The surface this nanobody covers is made of short helices and the loops beside them, with a hydrophobic patch bordered by charged side chains. It belongs to a helix-turn-helix protein from Alphaproteobacteria. Every structure and binding effect described here comes from a computer model, with nothing measured in the lab.

The target sequence: MNPGQPENPPLLTVEQIRMAKAALGWSNPTLAEKTGLHRNTLNRAENGEAKRSTLELLRRVFEEAGIEFIPENGGGAGIRFRNRADGTRDEH

The starting nanobody: QLQLVESGGGLVQAGGSLRLSCTASGSAGLMGWFRQGPGKEREFVAVINWRDGITYYVDSVKGRFTISRDNAKNTLYLQMNSLKSEDTAVYYCAAWVVRPGLNVYWGKGTRVTVSS

In silico complex, binder last:
Amino acid sequence: MNPGQPENPPLLTVEQIRMAKAALGWSNPTLAEKTGLHRNTLNRAENGEAKRSTLELLRRVFEEAGIEFIPENGGGAGIRFRNRADGTRDEH
Amino acid sequence: QLQLVESGGGLVQAGGSLRLSCTASGSAGLMGWFRQGPGKEREFVAVINWRDGITYYVDSVKGRFTISRDNAKNTLYLQMNSLKSEDTAVYYCAAWVVRPGLNVYWGKGTRVTVSS
């Protein structure tokens, strides 16, 4: 056991990607538009074949859209909306 | 609408360096660079989270490209070192703005040509 070694940062799971899409109501064309990624790249991501750089971009775009990713902690990895109660208005 | 103006593209020999700039007319939470080479799909290059400063790169540019920002000038940079012919592309600045929903804005692009 190597308790002092650095750990890799968490990445998105396939299930988190699917949950984020569903929560935002984003179709595949909308996801491509919002991420700037080609549909083939997104298809690979949903099939567990994403490059790490793709997962990093996806995570950040989903986070900008209001998704908070919940790491695995005894249960499965999940998501929630970061700002549930603030659906009433824009901050501008 | 958010406006993005890229500059810094040009012709450079392989092994050379080039610095791209992108000035934004307003604030964005996430900004980055994409590129589209001849006959290719647009691909992700690098992104920086404006809030925490954390950066992400496509594997093919890691160690060669550095994305950075100047918050005071609302300007995004891409320092490109050790350029290869495969880096030849139109480079596009992208910015993500949350209000309301998520909007993505794109610049018109700046051309980078790497000659052998």
């Amino acid at each position: 056991m190597n308790p002092g070694q650095p750990e890799n940062p968490p990445l998105l799971t396939v299930e988190q990607i699917r949950m984020a899409k569903a929560a935002l109501g984003w179709s595949n064309p909308t996801l491509a538009e919002k991420t700037g990624l080609h549909r083939n790249t997104l298809n690979r991501a949903e099939n567990g074949e994403a490059k790490r750089s793709t997962l990093e971009l996806l995570r950040r775009v989903f986070e900008e859209a209001g998704i908070e990713f919940i790491p695995e902690n005894g249960g499965g990895a999940g998501i929630r909306f970061r700002n549930r109660a603030d659906g009433t208005r824009d901050e501008h | 609408q958010l406006q993005l103006v890229e500059s810094g593209g040009g012709l450079v020999q392989a092994g050379g360096s080039l610095r791209l700039s992108c000035t934004a007319s307003g604030s964005a939470g996430l900004m980055g660079w994409f590129r589209q080479g001849p006959g290719k799909e647009r691909e992700f290059v690098a992104v920086i989270n404006w809030r925490d400063g954390i950066t992400y790169y496509v594997d093919s540019v890691k160690g060669r490209f550095t994305i950075s920002r100047d918050n005071a000038k609302n300007t995004l940079y891409l320092q490109m070192n050790s350029l290869k012919s495969e880096d030849t592309a139109v480079y596009y600045c992208a910015a993500w703005v949350v209000r309301p929903g998520l909007n993505v804005y794109w610049g018109k692009g700046t051309r980078v040509t790497v000659s052998s």

Residues are numbered sequentially along each chain, without an antibody numbering scheme. At the start, binder L30, W96, V98 and L102 gather around target W26, V61, E64 and A65, while binder F34, F44 and V47 cover target L57. Binder R51 and D52 form salt bridges with target E64 and R60, respectively. Each round makes one or more changes to the parent, meaning the best design so far, and is judged against it.

Round 1 tries L102Q, which in the model strongly disfavors complex formation. The parent's leucine rests against target W26, E64 and A65, and its backbone hydrogen-bonds to target K34. With glutamine, the nanobody cannot be placed reliably, so there are no new contacts to inspect. A polar amide is plausibly a poor match for this largely nonpolar spot.

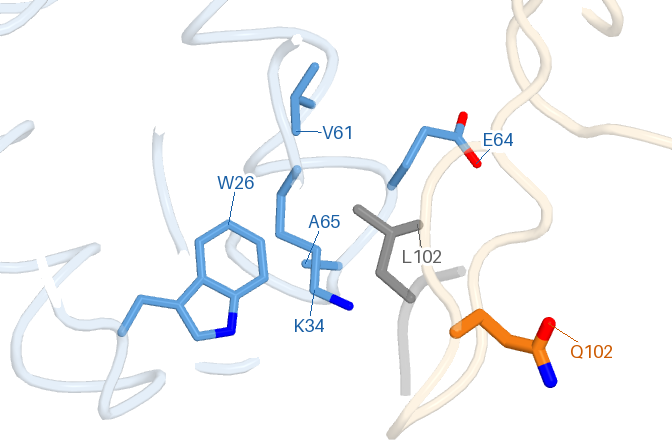
L102Q overlaid on the parent's pose, with the old side chain in gray, the new one in orange, and target W26, K34, V61, E64 and A65 in blue. Throughout, dashed lines are the polar contacts of just the one model drawn; only those that persist from model to model count as bonds in the text.

In round 2, the G29D variant is predicted to interact less favorably with the target. Glycine only grazes target E64, whereas aspartate puts a negative charge beside that glutamate, so repulsion is a likely cause. Binder N49 gains a hydrogen bond to E64 and binder V104 reaches target E33, but binder L30 loses touch with target V61.

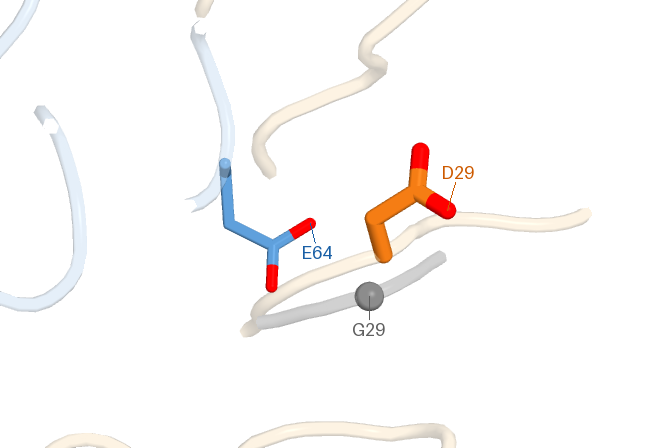
G29D beside target E64.

Round 3 makes L30A/I54Y/L102G, and the nanobody is expected to bind far worse. No dependable complex emerges. The changes strip away two leucines that together cover target W26, R60, V61, E64 and A65, and enlarge a residue that only brushes R60. Lost hydrophobic packing is a reasonable guess, though no single change can take the blame.

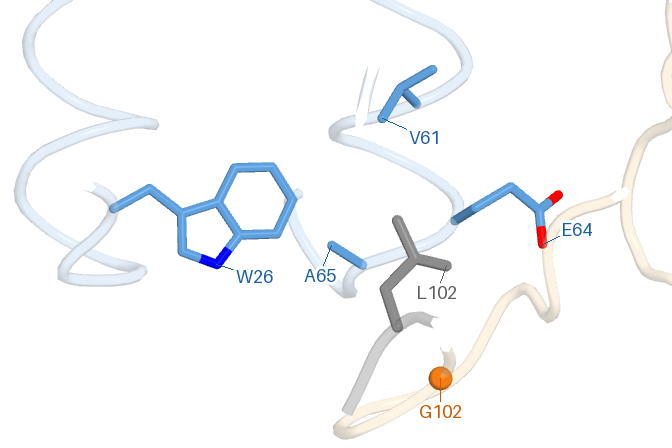
L102G overlaid on the parent's pose, with target W26, V61, E64 and A65.

Round 4 introduces L102Y, and predicted binding weakens sharply. The model finds no convincing arrangement to replace the one in which leucine meets target W26, E64 and A65. A large ring with a polar tip may be harder to accommodate than leucine, at least in this parent.

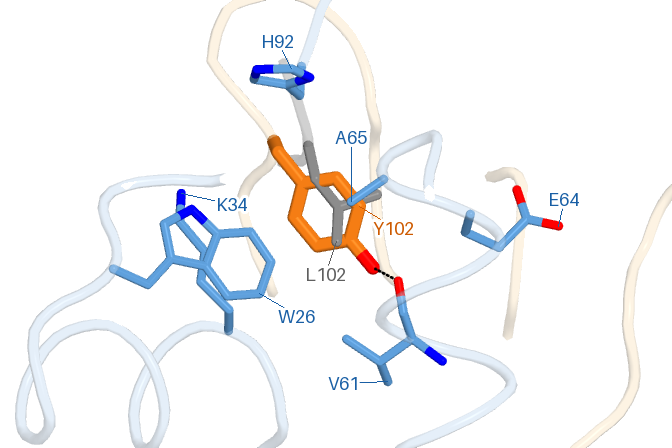
L102Y among target W26, K34, V61, E64, A65 and H92.

Following V98R in round 5, modelled binding is enhanced. Valine simply lies against target E64. Arginine keeps that contact and adds a salt bridge, while the backbone of binder G101 gains a hydrogen bond to target K34. Giving E64 a polar partner appears to outweigh bringing a positive charge near target R82. This variant becomes the parent.

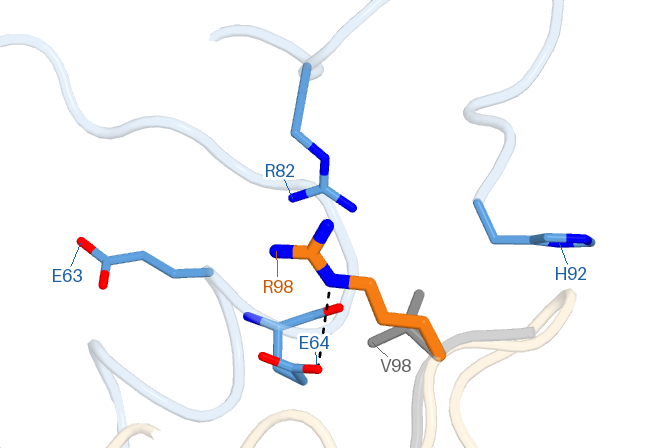
V98R with target E63, E64, R82 and H92.

Round 6 tests P100W, which seems to leave predicted complex formation about where it was. Neither proline nor tryptophan holds a lasting contact with the target, so the extra bulk probably has nothing to grip. Binder G101 and V104 lose their contacts with target K34 at little apparent cost, and the parent keeps its proline.

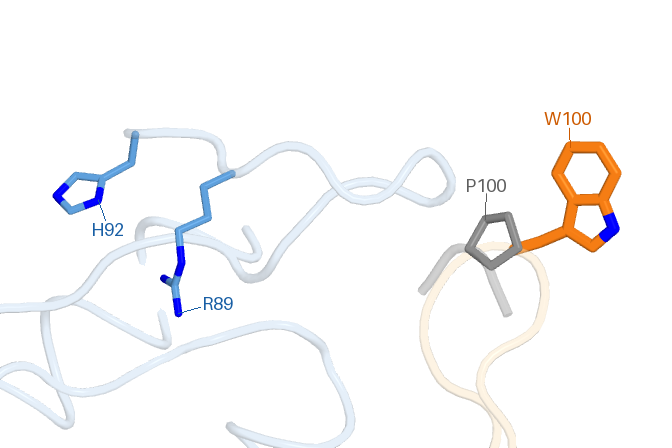
P100W with target R89 and H92.

Under P100D, in round 7, the computed interaction is essentially unaffected. Aspartate finds no regular partner either, and the hydrogen bond from binder G101 to target K34 again drops out. Tolerating side chains this different suggests a position that mostly faces solvent. The change is not kept.

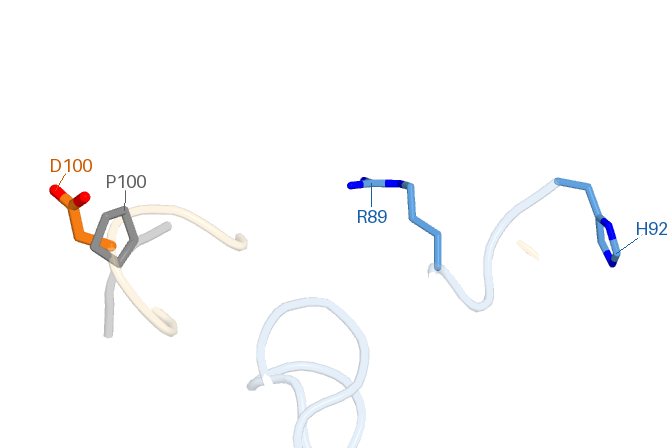
P100D with target R89 and H92.

Round 8 combines N49D/W96L/L102Q, and the nanobody is predicted to bind much more poorly. In the parent, binder N49 leans on target R60, binder W96 touches target V61 and hydrogen-bonds to the backbone of target K34, and binder L102 covers the patch by target W26. The variant has no trustworthy placement. L102Q was very damaging alone, so the cost of the other two changes is unclear.

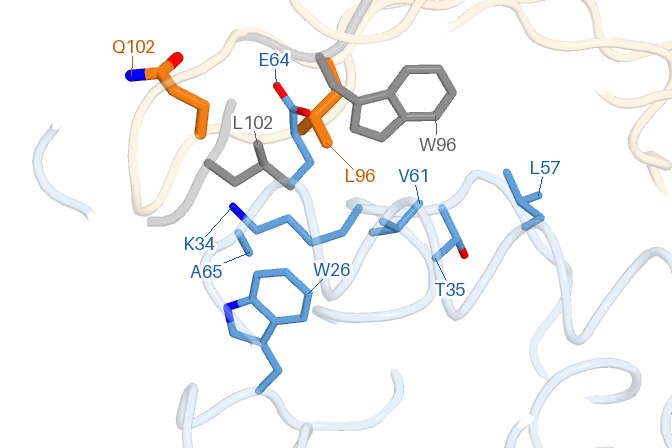
W96L and L102Q with target W26, K34, T35, L57, V61, E64 and A65.

When round 9 introduces R51D, binding is expected to weaken. The arginine's salt bridge to target E64 disappears, and aspartate makes no stable contact in its place. The bridge from binder D52 to target R60 goes too, as does the bond from binder G101 to target K34. These uncompensated losses may explain the drop, and an acid is an unlikely partner for E64.

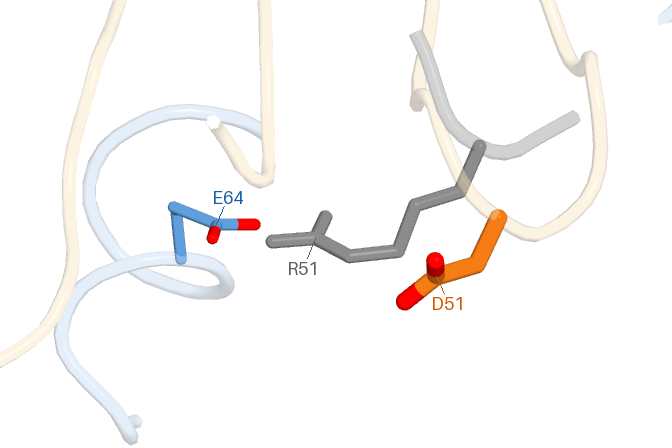
R51D and target E64.

After V104L in round 10, predicted binding is stronger. Valine sits against target K34, while leucine skims the stretch from E33 through K34 and T35 to G36. Its longer reach might suit the end of this helix, but the contacts are faint and binder G101 loses its bond to K34, so they do not really explain the gain. V104L joins V98R in the parent.

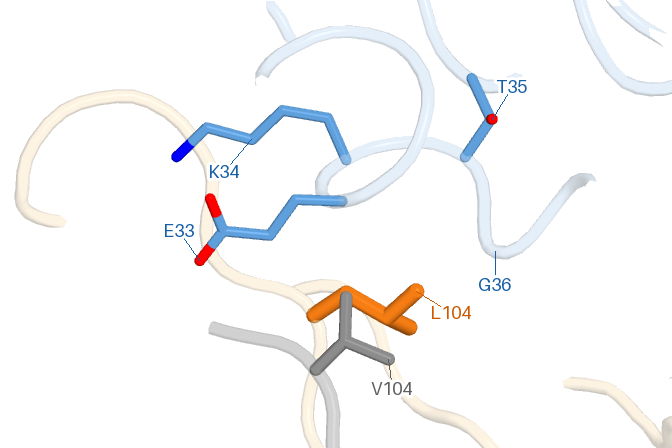
V104L alongside target E33, K34, T35 and G36.

Round 11 brings I54R, which appears neither to favor nor to disfavor the modelled complex. Isoleucine has no consistent target contact in this parent, and arginine places its charge near the equally positive target R60. Binder N49 and D52 both lose their hold on R60, with surprisingly little effect. The parent stays as it is.

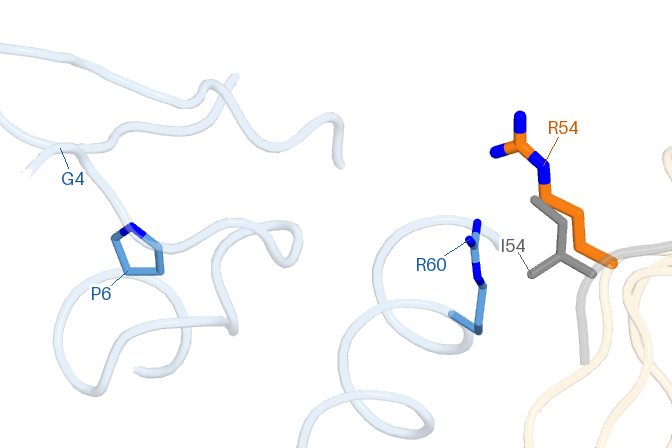
I54R with target G4, P6 and R60.

Round 12 tries N49V/R98S/P100R, and interaction with the target is predicted to be more favorable. Valine takes over the asparagine's contact with target R60. Serine gives up the arginine's packing and salt bridge with target E64, but keeps a hydrogen bond to that residue's backbone and removes the positive charge near target R82. The new R100 just brushes target E91, where proline brushed target H92.

Elsewhere, binder Y56 regains a hydrogen bond to target R60 and binder L102 extends to target V61, while binder R51 and D52 lose their salt bridges. Closer packing and less repulsion could both contribute, but the three changes cannot be credited separately. All of them pass into the new parent.

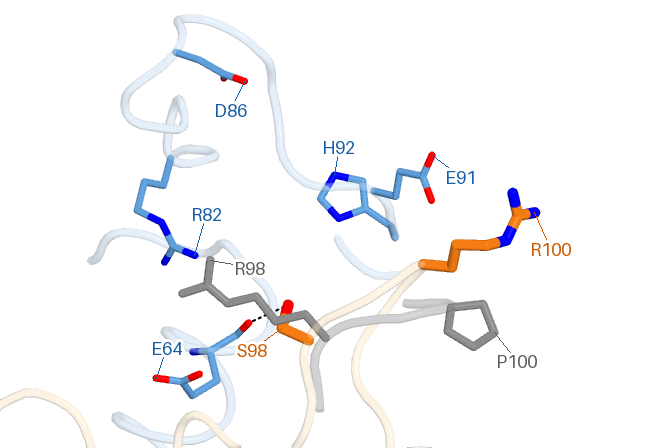
R98S and P100R with target E64, R82, D86, E91 and H92.

With R100N in round 13, the nanobody is expected to bind about equally well. A glancing contact with target E91 gives way to one with target H92, suggesting that a positive charge here matters little. The parent retains R100.

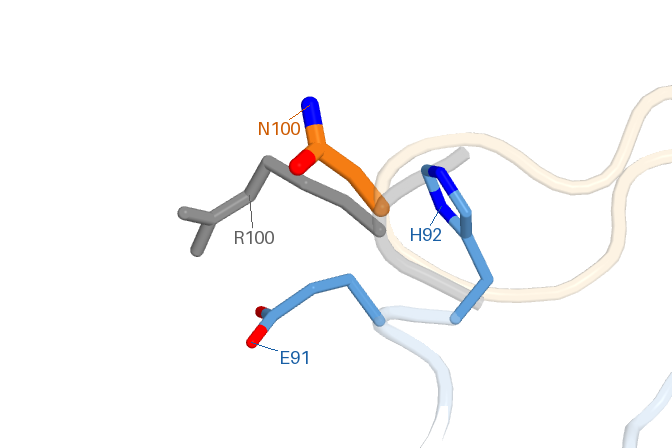
R100N with target E91 and H92.

Round 14 introduces L30W/S98Y/L104D, and computed binding falls steeply. In the parent, these positions pack against target R60, V61 and E64, bond to the E64 backbone, and touch target K34, respectively. The variant yields no credible complex. Two large rings might crowd the area around E64, though their effects cannot be separated from that of the aspartate.

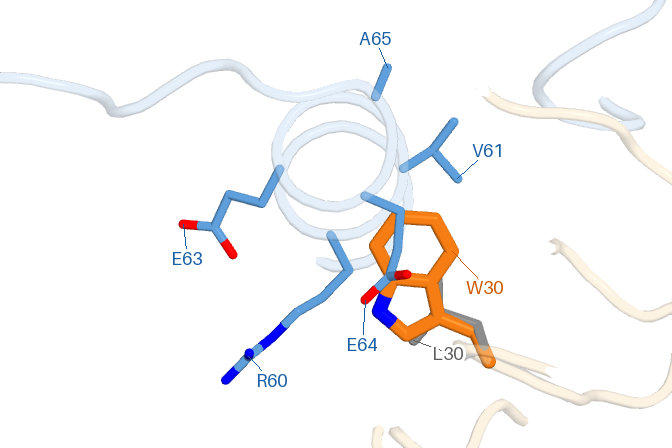
L30W overlaid on the parent's pose, with target R60, V61, E63, E64 and A65.

Following L30H/V49Q/L102Q in round 15, predicted binding is greatly reduced. Three aliphatic side chains that cover target W26, R60, V61, E64 and A65 all become more polar, and the model cannot settle on a binding position. That fits a need for nonpolar contact here, although L102Q could account for much of the loss.

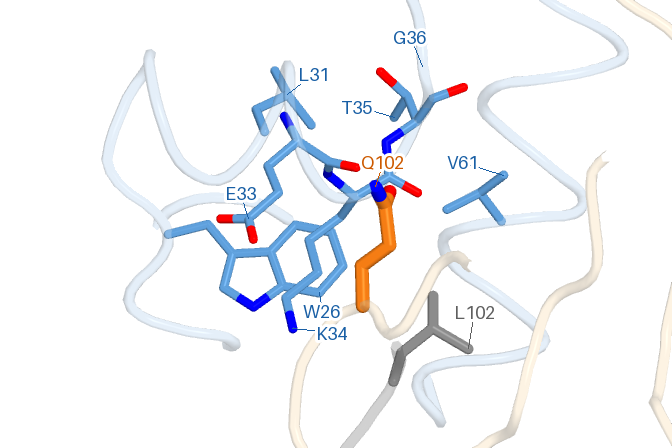
L102Q overlaid on the parent's pose, with target residues including W26, K34, T35 and V61.

Round 16 makes W96V, which is predicted to disfavor the complex heavily. Tryptophan does two jobs, lying against target L57 and V61 while hydrogen-bonding to the backbone of target K34. Valine has neither the reach nor a side-chain donor, which probably explains why the variant cannot be docked with any certainty.

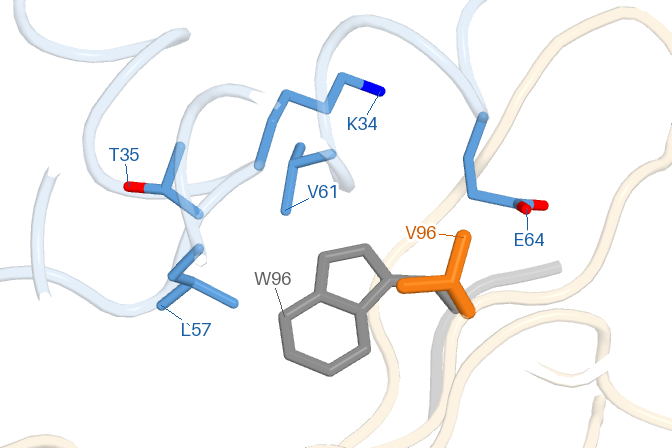
W96V overlaid on the parent's pose, with target K34, T35, L57, V61 and E64.

Under L102V, in round 17, the modelled interaction is about the same. Valine no longer reaches target V61, but it still meets W26, E64 and A65 and preserves the backbone bond to K34. Binder S98 and N103 add hydrogen bonds to target E64 and K34, respectively. A smaller branched hydrophobic residue seems sufficient, though the parent keeps leucine.

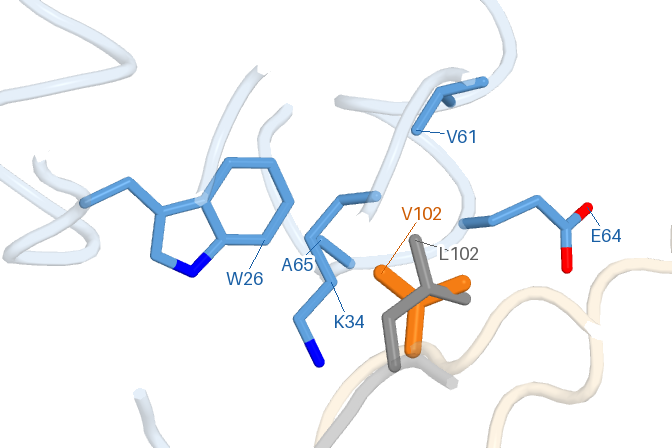
L102V among target W26, K34, V61, E64 and A65.

Round 18 makes Y56E/L102Y/N103S, and the nanobody is predicted to bind worse. At binder position 56, glutamate keeps the tyrosine's packing and trades its hydrogen bond with target R60 for a salt bridge, but it also sits against the target's own negatively charged E56. Binder position 103 only grazes target K34, before and after.

This time tyrosine does fit at binder position 102, retaining the leucine's contacts, pressing on target K34 and bonding to the backbone of target V61. Binder S98, however, loses its bond to the backbone of target E64. That loss or the repulsion between glutamates could be responsible, and the changes are not kept.

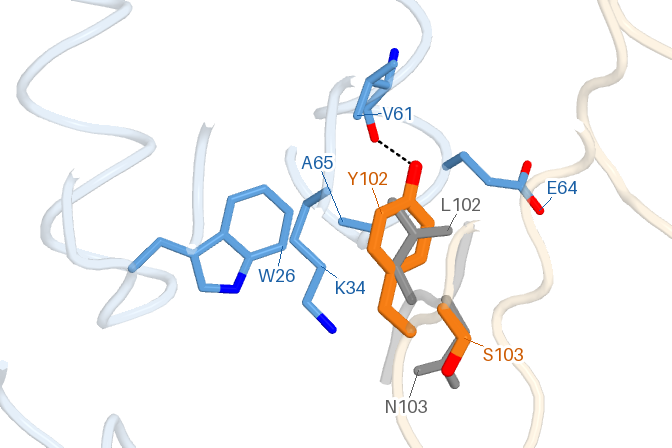
L102Y and N103S with target W26, K34, V61, E64 and A65.

The best design overall is the one from round 12. It differs from the start by N49V/V98S/P100R/V104L and is predicted to bind far better.

Its sequence: QLQLVESGGGLVQAGGSLRLSCTASGSAGLMGWFRQGPGKEREFVAVIVWRDGITYYVDSVKGRFTISRDNAKNTLYLQMNSLKSEDTAVYYCAAWVSRRGLNLYWGKGTRVTVSS

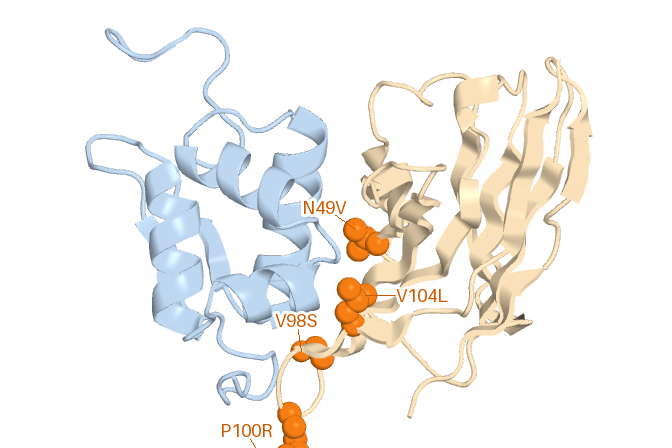
The whole final complex, with the target in pale blue, the binder in pale orange and the side chains of N49V/V98S/P100R/V104L as orange spheres.

For this target, the predictions favor a hydrophobic center secured by hydrogen bonds involving the backbone. Binder position 96 does best with tryptophan, which spans target L57, V61 and K34, and position 102 with leucine or valine against target W26 and A65. Binder L30 probably belongs to this core too, although it is only ever changed alongside other residues. Binder F34, E41, F44, V47 and W106 supply further contacts that remain untested.

Around that center, the favored design has leucine at 104 beside target K34, a hydrogen-bond donor such as serine at 98 for target E64, and V49 and Y56 against target R60. Position 100 accepts very different side chains, and the best design needs no salt bridge. The predictions argue against shrinking W96, putting glutamine or tyrosine at 102, or placing acids at binder positions 29 and 51, near target E64.